The target is the DUF6916 domain-containing protein from an unclassified Oceanicaulis.

Target sequence: MKPIENLTVDDFKPLVGQNFTLAHNHTLVLKEIDTRDAPHPDFRAPFSLIFSGPEALKLADVVPVQHDAIGELELMVHRIASPKGAQFEIVFN

Starting nanobody, with both chains numbered sequentially from their first residue: EVQLVESGGGLVQTGDSLRLSCAASGSGVRYLPMAWFRQAPGKQRELVARVDYDGSTYYADFAKVRFTISRDTAKQTVYLQMSSLRPEDTAVYYCAVINWARAYWGQGTQVTVSS

Backbone model:
């Protein structure tokens, strides 16, 4: 299990399509990873995890995020606007 | 370390506009996403809007039409312009900076919208 500061996009790429447990009782699917250029050479390239989940879920806080490959971590999750229905984002920047 | 100072909250009438400000200080903060969240009485905290370093913005569905987030990088300040305010916008509004998926919060500023 890696500490949050050591997670990279490569830790999540193989998990696309898999179920994550958020806030101990919500199952969301990691649908895609959005990568962006670093704002400065000394910073890591940021990326976002995009999840699909229940339309009624209003998740916007630091919550437990669990998957067997990463363990359980306290991460900032928030709902985003999407034409594809309810989507949720975790931003690593 | 990082410090966040929120201002601009208050009591306003339905239909009014209000601009919230959040001054950030600290090493490297200019390169991090900044966001506004809100928490209404009896409800969970929710994202209102986020602005990334490159100027890209993201909005919650309820905020997309009526609220605008902006950032003055020279002053390390993020703003939330709220228009056409309604009583359901009553909440404590929190400024946050997000660093590697962790949020760091300000103390919050109260916005109360009377009918």
């Amino acid at each position: 299990m890696k500490p949050i500061e050591n997670l990279t996009v490569d830790d999540f790429k193989p998990l696309v399509g898999q179920n994550f447990t958020l806030a101990h009782n919500h199952t969301l699917v990691l649908k895609e990873i959005d990568t962006r250029d670093a704002p400065h050479p000394d910073f890591r390239a940021p990326f976002s995890l995009i999840f699909s989940g229940p339309e009624a879920l209003k998740l916007a806080d630091v919550v437990p995020v669990q998957h067997d490959a990463i363990g359980e971590l306290e991460l900032m999750v928030h709902r985003i606007a999407s034409p594809k229905g309810a989507q949720f984002e975790i931003v690593f920047n | 370390e990082v410090q966040l100072v929120e201002s601009g909250g208050g009591l306003v009438q339905t239909g009014d506009s209000l601009r919230l400000s959040c001054a950030a200080s600290g090493s490297g903060v200019r390169y991090l996403p900044m966001a506004w969240f809100r928490q209404a009485p009896g409800k969970q905290r929710e994202l209102v809007a986020r602005v990334d370093y490159d100027g890209s913005t993201y909005y919650a569905d309820f905020a997309k039409v009526r609220f605008t987030i902006s950032r003055d990088t020279a002053k390390q300040t993020v703003y939330l312009q709220m228009s056409s305010l309604r009583p359901e916008d009553t909440a404590v509004y929190y400024c946050a900076v997000i660093n590697w998926a962790r949020a760091y919060w300000g103390q919050g500023t109260q916005v109360t919208v009377s009918s």

Every structure described here is a computed model and every effect on binding is an estimate drawn from such models; none of it has been tested at the bench.

Q: What is the expected binding outcome of P33→A, in CDR1, relative to the parent, which here is the starting design?

A: Likely much improved relative to the parent. The starting design has no reliably modelled placement on the target, so there are no old contacts to compare. In the new model, A33 makes only a slight contact with the target's N93. Alanine is smaller than proline and frees the backbone, which may help the loop settle, but that is an inference; so small a contact can't account for the gain. P33→A is carried forward, and this variant becomes the parent.

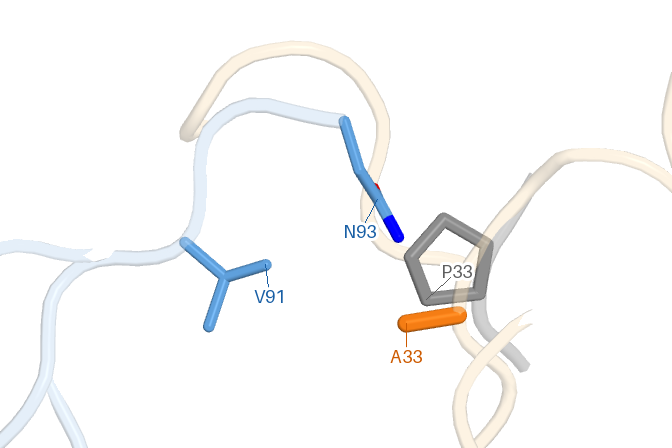
Close-up of P33→A, with the old side chain in gray, the new one in orange and the target's V91 and N93 in blue. Only one of the repeated predictions is pictured each time, with dashes for its possible hydrogen bonds; the text follows the consensus of the predictions, so the two can differ.

Q: Would D52→N, in CDR2, be considered an affinity-maturing change?

A: No, it is predicted to erode affinity, and by a large margin. In the parent, D52 lies against the target's R36 and forms a salt bridge with it. N52 has no lasting contact with the target. Asparagine is close to aspartate in size but carries no charge, so the lost attraction to R36 is the likely reason. Nearby, the binder's F37 trades A60 for V62, and L47 loses H78. The parent is unchanged.

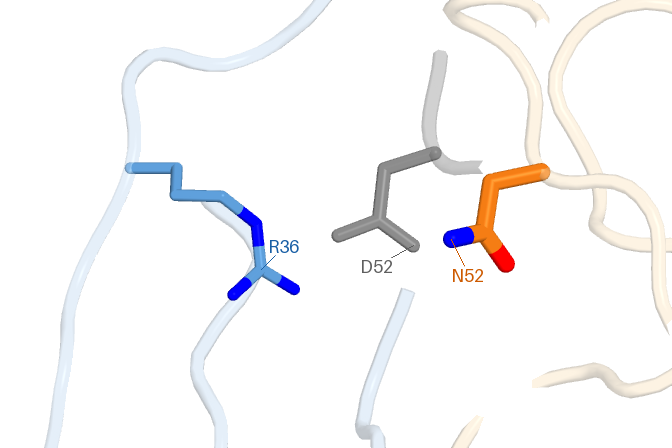
Close-up of D52→N, with the target's R36.

Q: Relative to the parent, is the V29→F/M34→E/D52→N variant, with two substitutions in CDR1 and one in CDR2, a tighter or a looser binder of the target?

A: Looser, by a wide margin, in the predictions. Positions 29 and 34 have no steady contact with the target before or after, while N52 again lacks the salt bridge to R36. D54 loses its own salt bridge to R36 as well. I98 picks up M76 and a backbone hydrogen bond to N93, evidently without rescuing the variant. Since D52→N alone has a similarly poor forecast, it may account for much of this, though the other two substitutions can't be cleared. The parent stays.

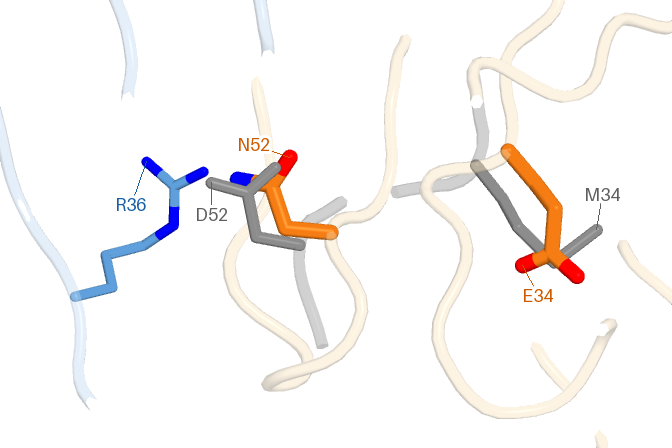
Close-up of D52→N and M34→E, with the target's R36.

Q: How does Y59→I/N99→S/A103→F, one substitution in CDR2 and two in CDR3, affect the affinity of the binder for the target?

A: Predicted affinity decreases sharply. In the parent, Y59 shares a backbone-to-backbone hydrogen bond with A81, N99 just meets N93, and A103 sits against M76. The variant has no dependable modelled placement, so none of these contacts can be traced into it. Phenylalanine is far bulkier than alanine and might crowd the surface at M76, but the three substitutions came together and none can be singled out. The parent is kept.

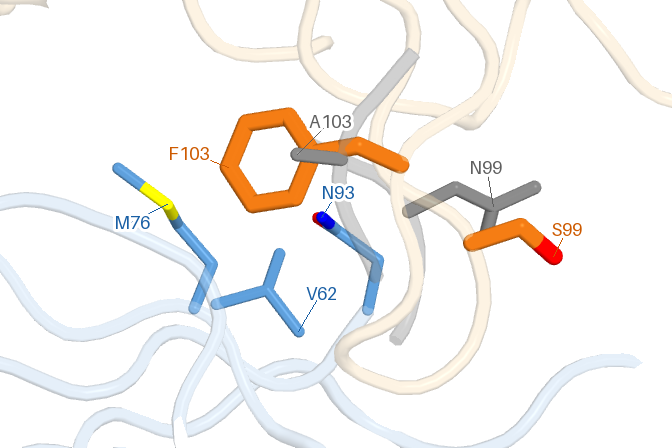
Close-up of A103→F and N99→S, with the target's V62, M76 and N93.

Q: What is the expected binding outcome of A101→G, in CDR3, relative to the parent?

A: Likely much impaired relative to the parent. A101 nestles against the target's L75 and F92 and forms backbone hydrogen bonds with M76 and V91. G101 keeps those hydrogen bonds but loses the side-chain contact. Glycine has no side chain to offer and makes a backbone more flexible, so both effects may contribute. In CDR2, D52 no longer rests against R36, and Y53 loses its side-chain hydrogen bond to the backbone of D37. A101 stays in the parent.

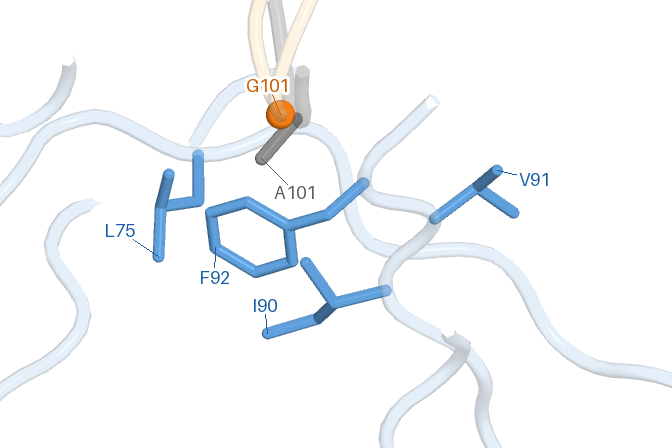
Close-up of A101→G, with the target's L75, I90, V91 and F92.

Q: Would R102→V, also in CDR3, be considered an affinity-maturing change?

A: No, it is predicted to erode affinity badly. The parent's R102 lies along I4 and forms a salt bridge with E5. Valine is shorter and uncharged, so it can't make that bridge. The variant has no trustworthy modelled pose, however, so the model doesn't show whether the missing charge, the lost reach or something else does the damage. The parent is unchanged.

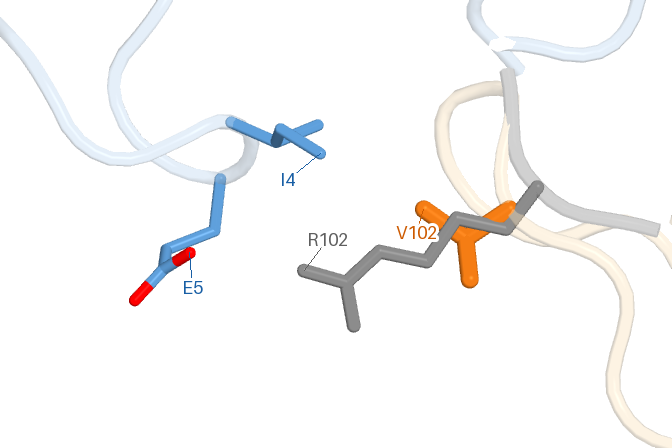
Close-up of R102→V, with the target's I4 and E5.

Q: Relative to the parent, is the Y53→F/S56→E/A101→G variant, with two substitutions in CDR2 and one in CDR3, a tighter or a looser binder?

A: Looser, again by a large predicted margin. F53 still sits against P39 and P46 but lacks the hydroxyl behind Y53's hydrogen bond to the backbone of D37. E56 gains a salt bridge with R36, where S56 had no steady contact. G101 keeps its backbone hydrogen bonds and loses L75 and F92, just as it does alone. Because A101→G by itself has a similarly poor forecast, it is the likeliest culprit, and the variant says little against the CDR2 pair. The parent remains.

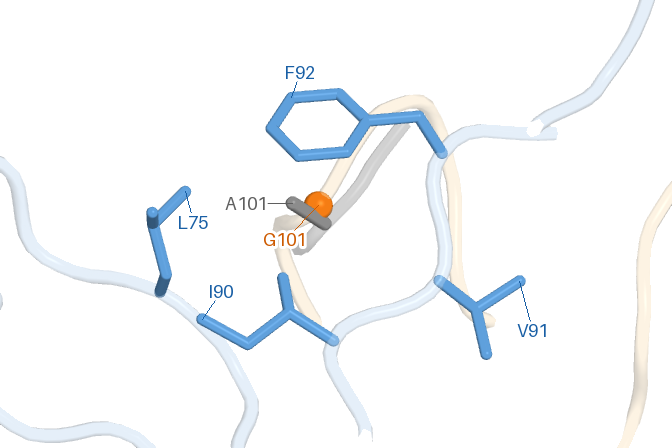
Close-up of A101→G, with the target's L75, I90, V91 and F92.

Q: How does Y31→L/W100→L/A101→F, one substitution in CDR1 and two in CDR3, affect affinity for the target?

A: Predicted affinity decreases strongly. Y31 touches P39, H40 and F43; L31 keeps only F43. W100 lies among I4, E5, R44, F47, F92 and N93, and its side chain hydrogen-bonds to the backbone of I4 and L7. L100 loses those hydrogen bonds along with I4 and F47. F101 moves to I4, giving up L75, F92 and the backbone pairing with M76 and V91. Leucine lacks tryptophan's broad aromatic surface and its hydrogen-bonding group, a plausible part of the loss, but the three changes can't be separated. The parent stays.

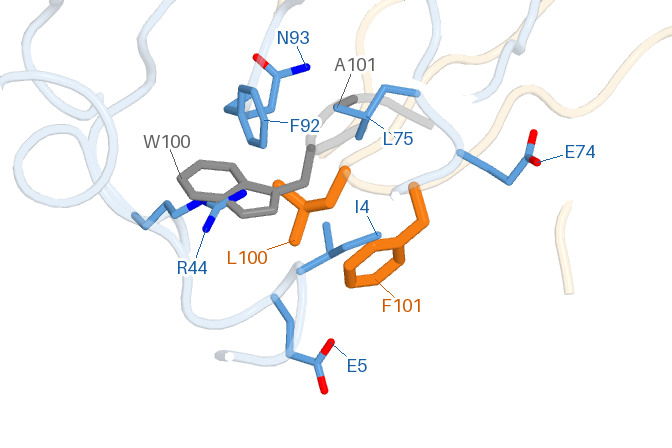
Close-up of W100→L and A101→F, with the target's I4, E5, R44, E74, L75, F92 and N93.

Q: What is the expected binding outcome of I98→Q, in CDR3, relative to the parent?

A: Likely much impaired relative to the parent. I98 rests on the target's V91, one greasy side chain against another. Q98 leaves the model without a dependable placement, so no replacement contact can be described. Glutamine is polar, and burying it beside valine would probably cost more than it returns. I98 is retained in the parent.

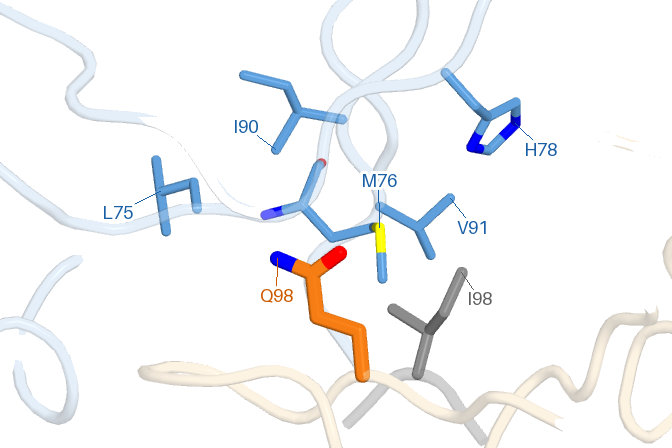
Close-up of I98→Q, with the target's L75, M76, H78, I90 and V91.

Q: Would L32→T, in CDR1, be considered an affinity-maturing change?

A: No, predicted affinity stays flat. L32 only grazes N93, and T32 does the same. Around it, I98 gains a contact with M76 while Y31 loses one with H40. A side chain this marginal to the interface probably has little to lose when it becomes smaller and more polar. The parent is not replaced, so it still carries L32.

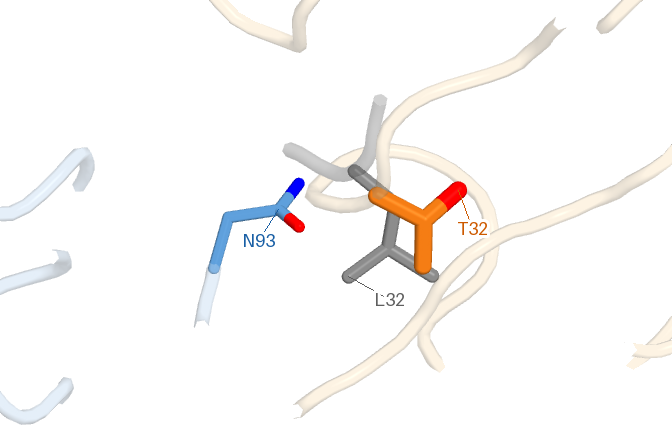
Close-up of L32→T, with the target's N93.

Q: Relative to the parent, is the W100→Y variant, in CDR3, a tighter or a looser binder of the target?

A: Looser, with a large drop predicted. Y100 remains against E5 and R44 but loses I4, F47, F92 and N93, the side-chain hydrogen bonds to the backbone of I4 and L7, and the backbone pairing with N93. In CDR2, D52 also loses its contact and salt bridge with R36. Tyrosine is aromatic too, but smaller, which suggests that this site needs tryptophan's full size and not just a ring. The parent keeps W100.

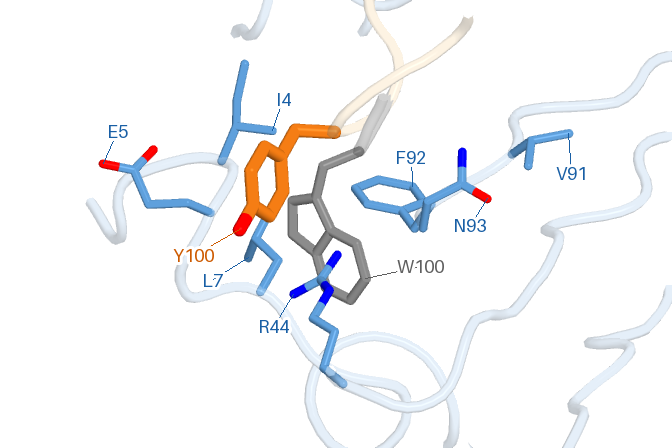
Close-up of W100→Y, with the target's I4, E5, L7, R44, V91, F92 and N93.

Q: How does Y58→K/R102→M/A103→V, one substitution in CDR2 and two in CDR3, affect affinity?

A: There is no discernible effect on predicted affinity. K58 stays against I80 and adds a salt bridge with D34. M102 has no steady contact, so R102's salt bridge with E5 is gone, yet the variant holds level. V103 keeps A103's place on M76. L32 gains N93, and W100 gains a backbone hydrogen bond with M76, while R50 loses H78 and V91. Gains elsewhere may offset the loss at 102, but the combination can't show which. None of the three substitutions enters the parent.

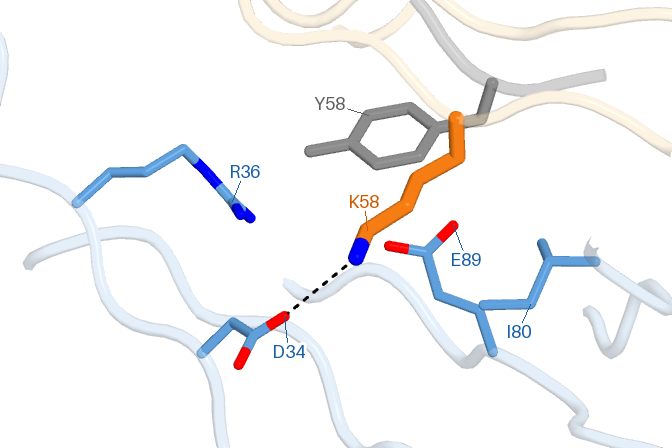
Close-up of Y58→K, with the target's D34, R36, I80 and E89.

Q: What is the expected binding outcome of L32→T/Y53→F/S56→E, one substitution in CDR1 and two in CDR2, relative to the parent?

A: Likely improved relative to the parent. T32 still only skims N93. F53 gives up Y53's hydrogen bond to the backbone of D37 but keeps P39 and P46 and adds R36 and N93. E56 comes just within reach of R36, and D54 now lies against that arginine too. An added negative charge near R36 is a reasonable part of the explanation. L32→T alone is predicted to be neutral, so the gain probably involves the CDR2 pair, whose shares remain unknown. All three substitutions are carried forward with A33 in the new parent.

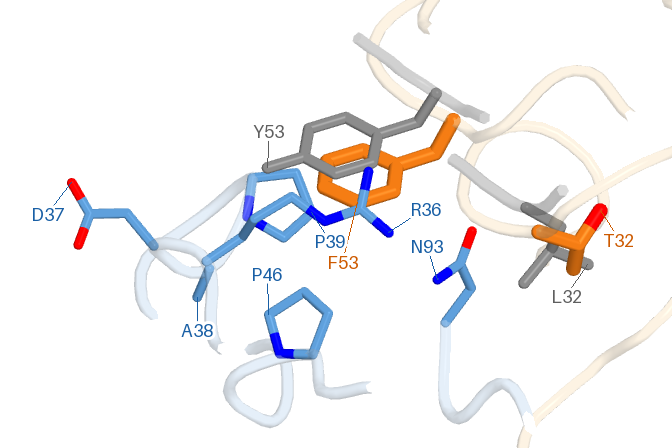
Close-up of Y53→F and L32→T, with the target's R36, D37, A38, P39, P46 and N93.

Q: Would F53→H/D54→Y/A101→M, two substitutions in CDR2 and one in CDR3, be considered an affinity-maturing change?

A: No, it is predicted to erode affinity severely. The whole modelled pose shifts. H53 has no steady contact, Y54 swaps the salt bridge with R36 for P39 and P46, and M101 only brushes V62 and M76, without A101's backbone hydrogen bonds. The framework's Q44 finds new partners in L57, K58 and R79 of the target. Methionine is much larger than alanine and may not fit where A101 sat, but the blame can't be divided among the three. The parent stays.

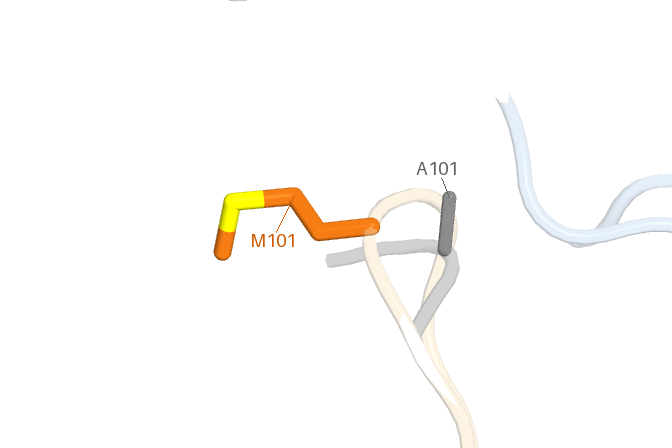
Close-up of A101→M, with the old binder laid onto the new pose and no target residue close enough to be drawn.

Q: Relative to the parent, is the D52→E variant, in CDR2, a tighter or a looser binder?

A: Looser, by a wide predicted margin. E52 loses both the contact and the salt bridge with R36, and merely skims N93. R50 also loses V91, and L47 loses I80. Glutamate has the same charge as aspartate but a longer side chain, so the site probably depends on length as well as charge. D52 stays in the parent.

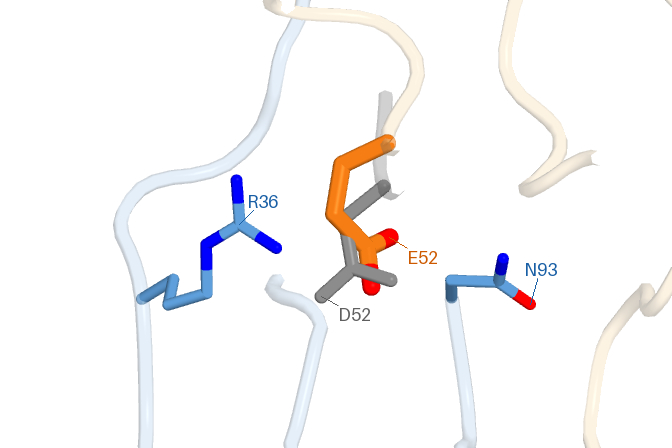
Close-up of D52→E, with the target's R36 and N93.

Q: How does Y58→K, in CDR2 and this time on its own, affect affinity for the target?

A: Predicted affinity increases. K58 keeps the contact with I80 that Y58 had, so the visible gains lie elsewhere: D52 adds a hydrogen bond to N93, E56 forms a full salt bridge with R36, and I98 makes a backbone hydrogen bond to N93. Against that, L47 loses I80 and R50 loses its hydrogen bond to H78. Lysine's long chain can still cover I80, but why these neighbors improve is not evident from the contacts. K58 joins A33, T32, F53 and E56 in the new parent.

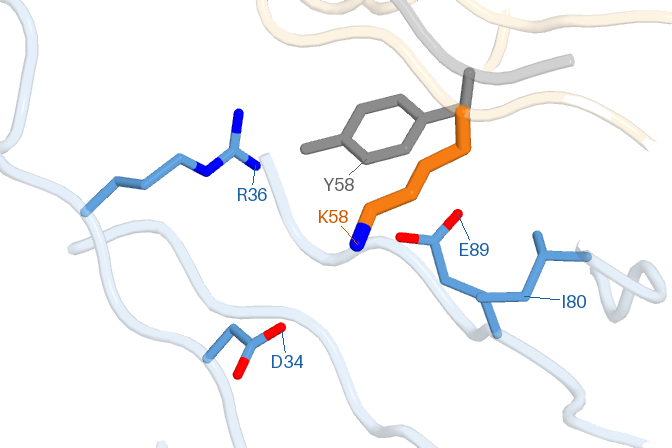
Close-up of Y58→K, with the target's D34, R36, I80 and E89.

Q: What is the expected binding outcome of Y31→L, in CDR1, relative to the parent?

A: Likely comparable to the parent. Y31 and L31 both rest against P39 and F43, with no other contact changes. Both side chains offer a hydrophobic surface, which seems to be enough here. The parent keeps Y31.

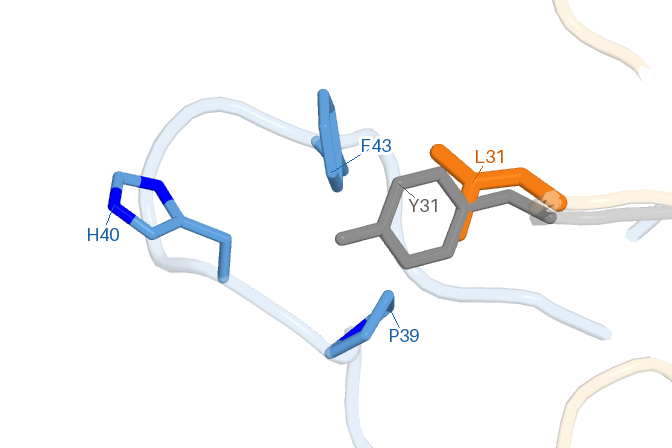
Close-up of Y31→L, with the target's P39, H40 and F43.

Q: Would A103→D, in CDR3, be considered an affinity-maturing change?

A: No, it is predicted to erode affinity greatly. A103 sits on M76; D103 loses that contact and lands near the target's D61, another negative charge. Repulsion between the two is the likely reason. D52 also loses its hydrogen bond to N93, and F53 its contact there, while a new K58 salt bridge with D34 does not make up the difference. The parent stands.

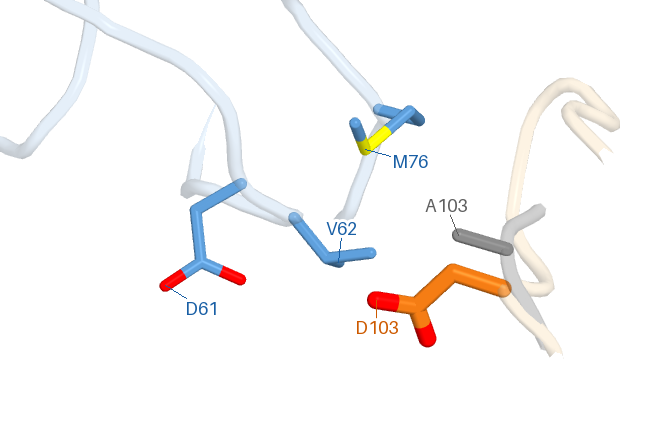
Close-up of A103→D, with the target's D61, V62 and M76.

The best design overall is therefore the parent that carries L32→T, P33→A, Y53→F, S56→E and Y58→K, with a predicted standing far above the starting nanobody.

Final sequence: EVQLVESGGGLVQTGDSLRLSCAASGSGVRYTAMAWFRQAPGKQRELVARVDFDGETKYADFAKVRFTISRDTAKQTVYLQMSSLRPEDTAVYYCAVINWARAYWGQGTQVTVSS

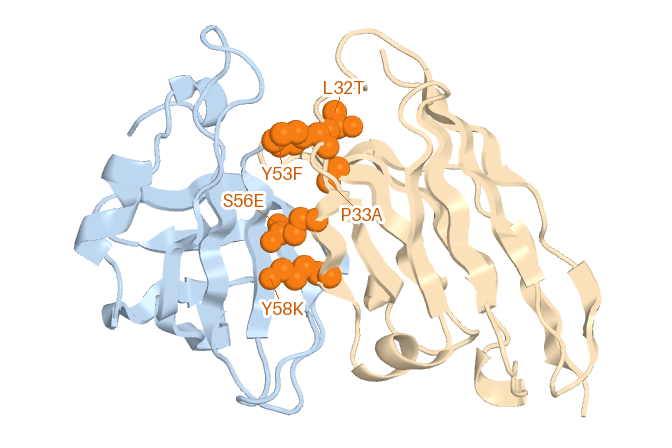
The whole final complex, with the target in pale blue, the binder in pale orange and the side chains that differ from the start as orange spheres.

What does this target want from a binder? The predictions favor a CDR3 that is hydrophobic and closely fitted. Position 100 wants tryptophan, set among I4, R44, F47, F92 and N93; tyrosine falls well short, as does leucine in combination. Position 101 wants alanine: glycine is too little, and larger side chains appear only in failing combinations. Position 98 favors a greasy residue such as isoleucine over polar glutamine. Position 103 favors a small, uncharged residue on M76. Valine is tolerated in one combination, while aspartate, close to D61, is best avoided. Position 102 is less settled: arginine can pair with E5 and valine looks poor, yet methionine holds level alongside other changes.

CDR2 should bring negative charge to the target's R36. D52 matters most clearly, since neither asparagine nor glutamate replaces it. D54 and E56 also pair with R36 in the final model, though neither has been isolated. Phenylalanine at 53 suits the surface around P39, P46 and N93, and lysine at 58 is favored over tyrosine in the later parent.

CDR1 is more forgiving. Position 31 needs only a hydrophobic side chain, position 32 accepts leucine or threonine, and alanine at 33 is strongly favored over proline, for reasons the contacts leave open.